A phenylalanine on one helix of DarP, the dual-action ribosomal maturation protein of Sinobacterium, lay among several arginines at the site covered by an 87-residue minibinder.

Target sequence: MSDEQEFEYDGPSKSQIKREMHELQKIAQRLVELPKAERARIPLNEKLIDAIATAHRIKSREALRRQIAYTGKVLRTIDIEPIIEALDKIDRGQLELAHRFRRVEAMRDKVVAEGLPALEEVLSNYPGADRQHLRQLTRQITKESKEQKPPAAARKLFKYLRELESER

Starting binder: MNIEKVEKILRVIKQMLPLVEEGKGANEEVYYSILGAMYDSDNPELKKIAEDLLYAPSKEEKLEILKKALKKNKKELKELEKEAAAQ

Predicted complex (target, then binder):
Amino acid sequence: MSDEQEFEYDGPSKSQIKREMHELQKIAQRLVELPKAERARIPLNEKLIDAIATAHRIKSREALRRQIAYTGKVLRTIDIEPIIEALDKIDRGQLELAHRFRRVEAMRDKVVAEGLPALEEVLSNYPGADRQHLRQLTRQITKESKEQKPPAAARKLFKYLRELESER
Amino acid sequence: MNIEKVEKILRVIKQMLPLVEEGKGANEEVYYSILGAMYDSDNPELKKIAEDLLYAPSKEEKLEILKKALKKNKKELKELEKEAAAQ
């Protein structure tokens, strides 16, 4: 106990403070860059709200960098765990969106490559899907491909699959 | 549009180009993560690029979309920098 108190500072080292501020500046940068709707889900105090609003009004790169550093200093004065938790929820939502895009694009590509046989998989994944509509789009995809036309039907299929995915 | 917004668009395009050129593989999850962030962006140009990429059924069309957006935004950045230097 006495040896630990004599050798260790009560606070972080100079190197630790620099690393901590770098991470806080990354969080501050992210808070400034988030879309307004997503940022509204984060529990920000008035000082942070004001700091971020100021950052949005700044046009100079140098001034913006200083404002982000200031916002990081504000983050250091509070318990940021609720902010980190809210950012994690946003990240999980973004990952889920990415997975949805991946599924829909893969399904569209399967229909383009395999044609009508792929539709049983589509209907298995999207029970609300209109079988006749899918068949019509799939036949038109094949026709446009054979005729070397722009892939209008593939675009329509993607849009339809996106709508079905949003209902899952 | 200001310099900062155009610079962000350019950074995103430069990240996406090698991911599309590489194709489906180890970086596929990174590709869709960036695409999702573009789609959710307040920036209508990023959202438009994301939608165009999603609707493009081929690698070649995706590359063309990104290269066109790159050229457009590089030109826009130079014009904005010229205007800023003149003031």

This target residue, Phe101, met Tyr32 and Tyr39 of the binder's second helix and Leu54 of its third. Each mutant of the binder was compared with the parent, meaning the best design at that point, initially the starting sequence. All structures were predicted by computer, and all outcomes were calculated from their interfaces rather than measured.

## K24I in a loop

The K24I mutant was predicted to bind more weakly and was set aside. Lys24 had grazed the target's Asp109, whereas isoleucine found no lasting partner, and binder Glu4 also left target Leu64. A positive charge near Asp109 may have been useful even without close contact.

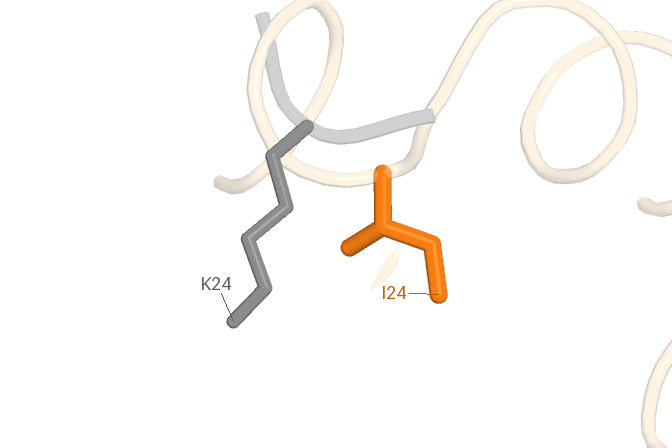
K24I, with the old binder overlaid on the new pose, the old side chain gray and the new one orange; target residues, blue in other close-ups, were too distant to draw. These views use one predicted model apiece and draw its polar contacts as dashes; a bond that most other predictions lack is treated as absent in the text.

## E61K in helix 4

Reversing a charge with E61K also weakened predicted binding. Glu61 had lightly touched target Pro151, but lysine made no stable contact. Elsewhere, binder Glu4, Glu7 and Tyr39 lost interactions with target Leu64, Arg61 and Arg162, respectively, so the cost may have been indirect.

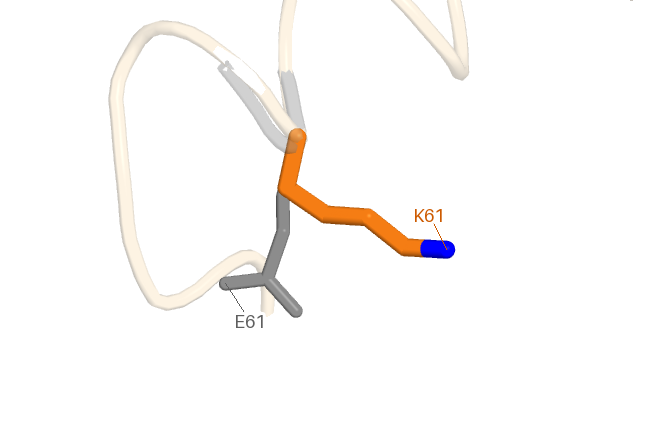
E61K, with the old binder overlaid on the new pose and no target residue near enough to draw.

## Y31N in helix 2

Y31N was predicted to bind more weakly than the parent. A marginal contact with target Glu105 disappeared and the pose shifted. The binder gained salt bridges to target Arg155 and Arg162 and packing against Phe158, but lost a hydrogen bond to Arg162 and packing against Pro35. Tyr31 perhaps helped to orient the binder.

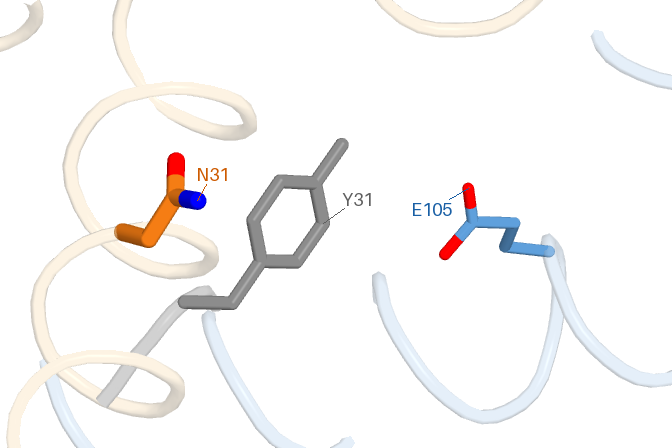
Y31N beside target Glu105.

## Y32A in helix 2

With Y32A, the binder was predicted to bind far more weakly. Tyr32 had rested against target Ala98, Phe101, Arg102 and Glu105, hydrogen bonding to the last, while alanine scarcely reached Ala98. New polar contacts with target Glu33 apparently could not replace the ring and its hydroxyl.

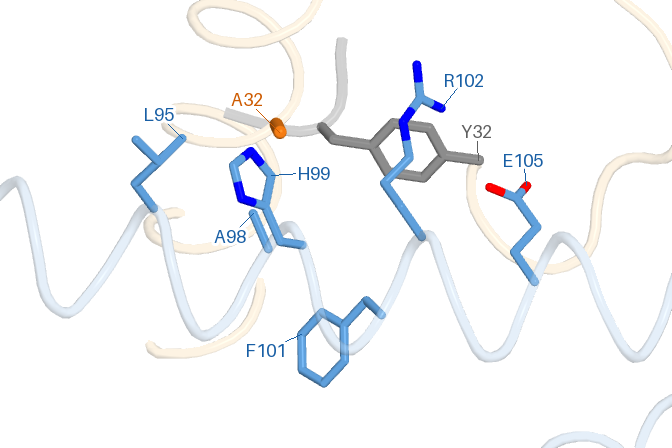
Y32A among target Ala98, Phe101, Arg102 and Glu105.

## E81Q in helix 4

Predicted binding weakened with E81Q, leaving the starting design as the parent. Glu81 had brushed target Arg61, and glutamine kept no steady contact. Lost charge attraction was a possible cause, though so faint a contact offered little evidence.

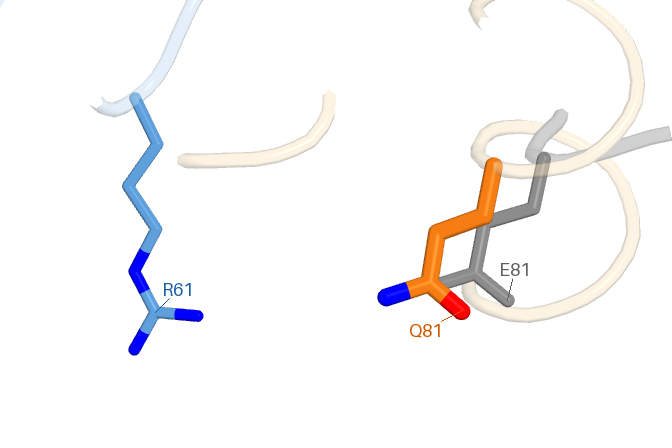
E81Q near target Arg61.

## P57V in a loop

The P57V mutant was predicted to bind more tightly and became the parent. Valine lay against target Pro151, as proline had, while new salt bridges joined binder Glu51 to target Arg162 and binder Glu61 to target Arg155. Removing proline's backbone constraint may have let these nearby glutamates reach the arginines.

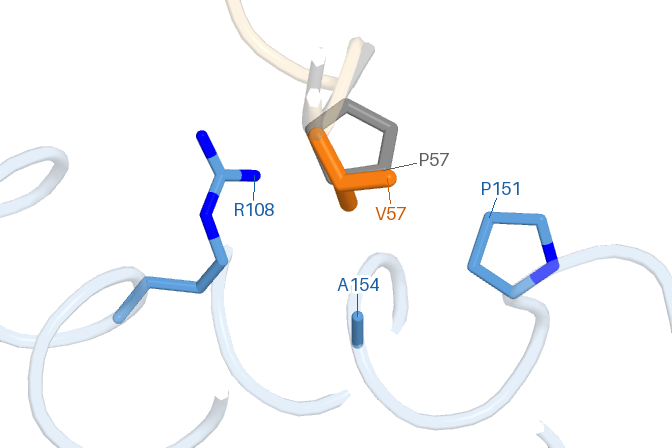
P57V with target Arg108, Pro151 and Ala154.

## A84L in helix 4

A84L left predicted binding about the same and was not retained. Neither side chain engaged the target consistently, so the added hydrophobic surface had no evident partner. Binder Tyr55 lost its packing against target Lys159 without apparent cost.

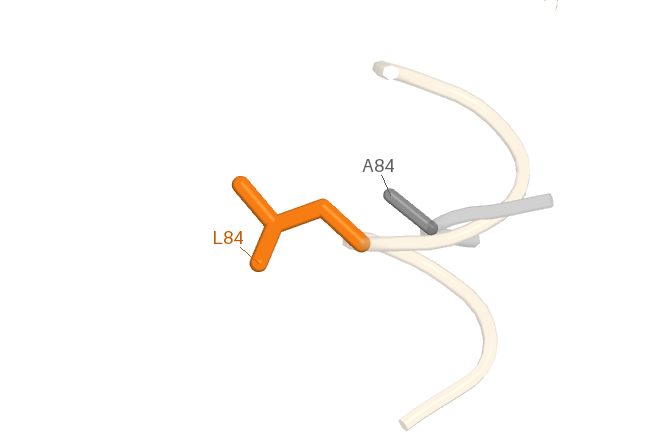
A84L, with no target residue close enough to show.

## Y55A in helix 3

Truncation by Y55A gave a mutant predicted to bind far more weakly. Tyr55 had packed against target Arg155, Phe158 and Lys159, whereas alanine only skimmed Arg108, Pro151 and Arg155. The ring probably suited a surface formed by a phenylalanine and the long carbon stems of basic residues. Other binder contacts, with target Pro35, Arg61 and Arg162, were also lost.

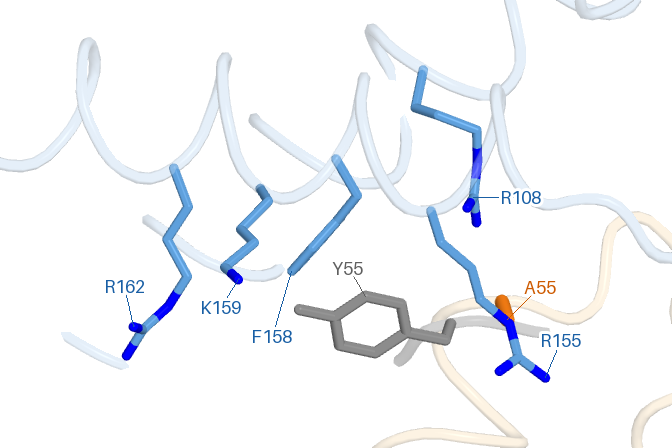
Y55A facing target Arg155, Phe158, Lys159 and their neighbors.

## E28R in helix 2

The E28R mutant was predicted to bind about as tightly as the parent, which was kept. Glu28 had lain against target Arg102, and arginine placed a like charge beside it. The contacts did not explain why this was tolerated.

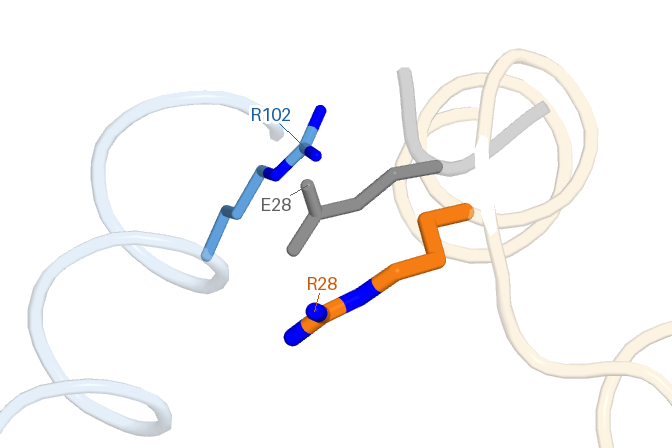
E28R next to target Arg102.

## L54Y in helix 3

Predicted binding became much weaker with L54Y. Leucine had packed against target Phe101 and Phe158, and tyrosine kept both contacts while adding Arg162. The larger, more polar side chain presumably fitted the phenylalanines less well, despite touching more of the target.

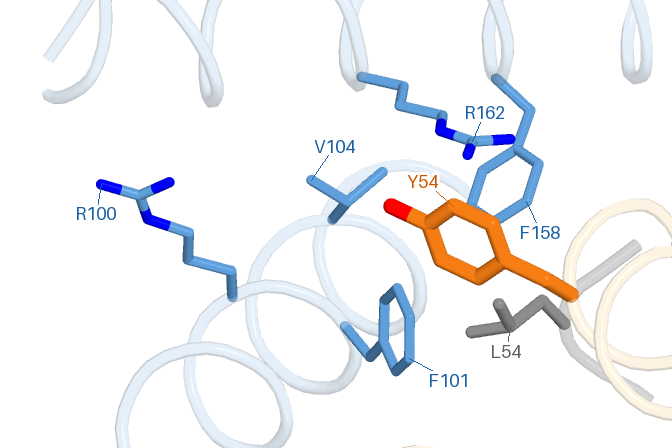
L54Y with target Phe101, Val104, Phe158 and Arg162.

## Y32E in helix 2

Y32E was predicted to bind far more weakly. The mutant could not be placed reliably on the target, so its contacts were unknown. Like alanine, glutamate lacked the ring that had spanned target Ala98 to Glu105, and its charge may also have repelled Glu105.

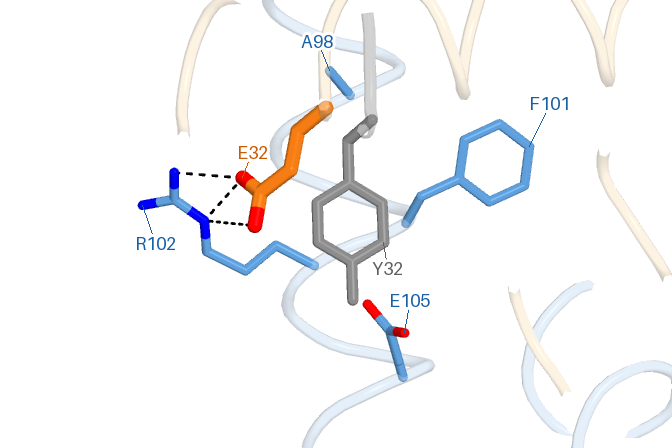
Y32E with target Ala98, Phe101, Arg102 and Glu105.

## E7P in helix 1

E7P made little difference to predicted binding and was not carried forward. The salt bridge from Glu7 to target Arg61 vanished, and proline formed nothing lasting in its place, suggesting that this pair contributed little.

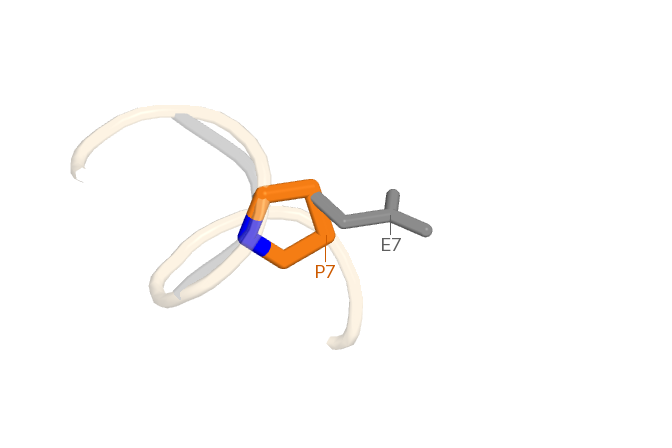
E7P, with the old binder superposed on the new pose and no target residue within drawing range.

## E29D in helix 2

Shortening an acidic side chain with E29D left predicted binding essentially unchanged, and the parent stood. Faint contacts with target Leu95 and His99 gave way to a salt bridge with Arg102. Such pairs compete with water, which may explain the lack of benefit.

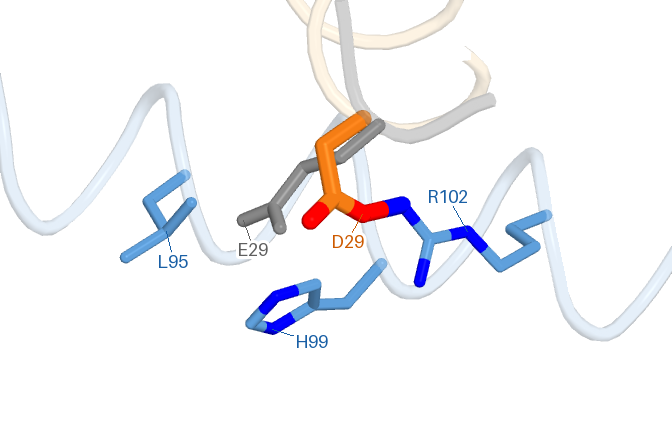
E29D near target Leu95, His99 and Arg102.

## K8Y in helix 1

K8Y was predicted to bind much like the parent and was not adopted. Tyrosine packed against target Glu33, which lysine had hardly reached. Binder Asn2 also gained a hydrogen bond to the backbone of target His56, and binder Ile3 settled against target Lys59 and Ser60, without evident net gain.

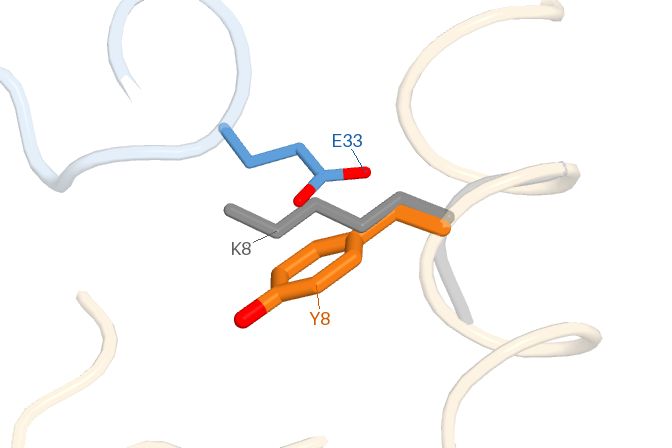
K8Y beside target Glu33, with the old binder overlaid on the new pose.

## E4F in helix 1

With E4F, the binder was predicted to bind more tightly, and the substitution joined P57V in the parent. Glu4 had packed only against target Leu64, whereas phenylalanine also covered Lys59, Ser60 and Arg61. A broad nonpolar ring probably matched the leucine and adjoining loop better than a carboxylate did.

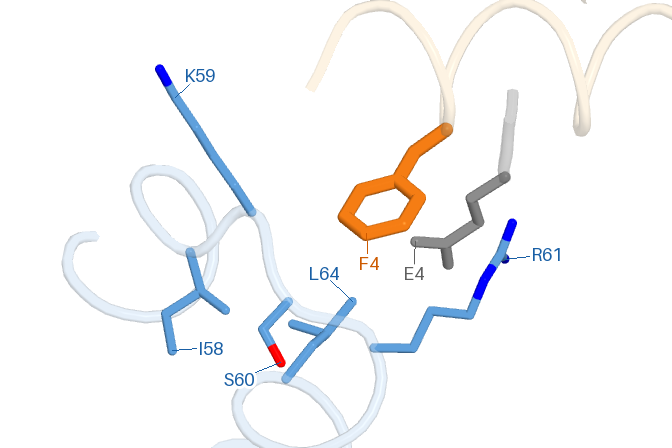
E4F against target Ile58, Lys59, Ser60, Arg61 and Leu64.

## D40N in helix 2

The D40N substitution tightened predicted binding and was added to the parent. Asp40 had sat close to the like charge of target Glu38, while asparagine made only glancing contacts with target Pro35, Glu38, Gln94 and Leu97. Because the side chains are similar in size, relief of repulsion was the likeliest explanation.

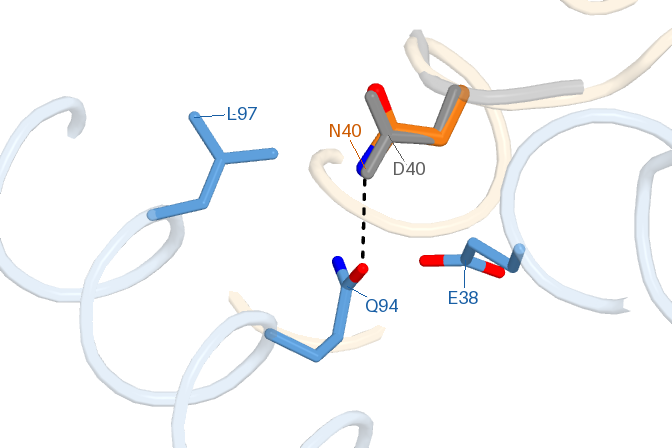
D40N with target Glu38, Gln94 and Leu97.

## L54W in helix 3

The L54W mutant was predicted to bind far more weakly and was discarded. Tryptophan kept leucine's packing against target Phe101 and Phe158, reached Val104, Glu105 and Arg162, and added hydrogen bonds. Elsewhere the binder gained contacts with target Glu33 and Arg108 but lost salt bridges to Arg61 and Asp109. As with tyrosine, the extra bulk may have crowded a space suited to leucine.

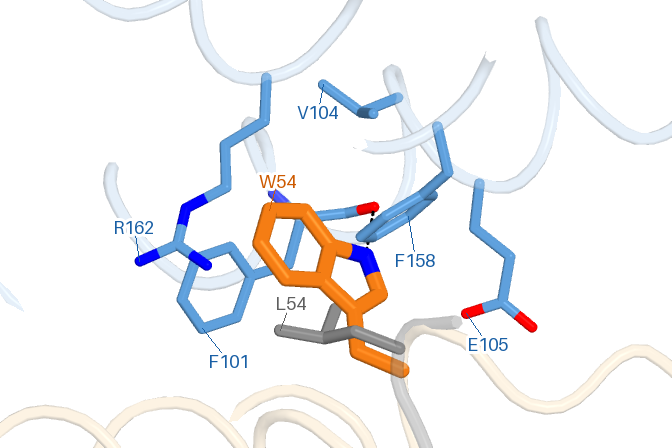
L54W among target Phe101, Val104, Glu105, Phe158 and Arg162.

## The resulting design

The best design combined E4F, D40N and P57V, and was predicted to bind far more tightly than the starting binder.

Final binder: MNIFKVEKILRVIKQMLPLVEEGKGANEEVYYSILGAMYNSDNPELKKIAEDLLYAVSKEEKLEILKKALKKNKKELKELEKEAAAQ

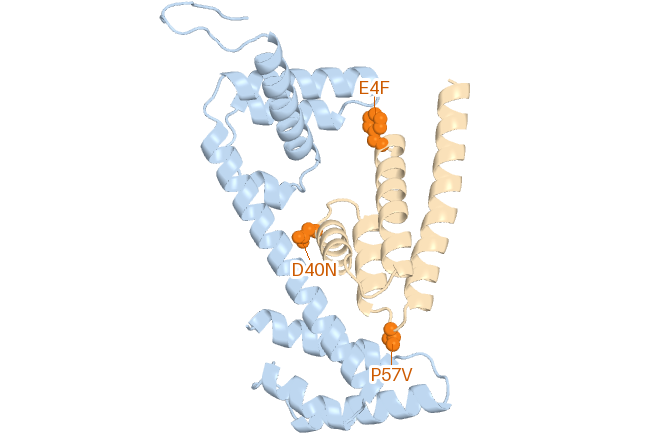
The final complex, with the target pale blue, the binder pale orange and the side chains changed by E4F, D40N and P57V as orange spheres.

The predictions favored an interface carried by binder positions 32, 54 and 55, around target Phe101 and Phe158. Tyrosine suited position 32, where it both packed and hydrogen bonded to target Glu105, and position 55, where it lay against target Phe158 and its basic neighbors. Position 54 preferred compact leucine to either large aromatic tested. Around this core, the models favored phenylalanine at binder position 4, neutral asparagine at 40 and valine at 57, with Lys24, Tyr31, Glu61 and Glu81 retained.

The predictions argued against removing either core tyrosine ring, enlarging binder position 54, or placing an acid beside target Glu38. Additional contacts alone were a poor guide, since mutants that gained them were often predicted to bind no more tightly, and sometimes far more weakly.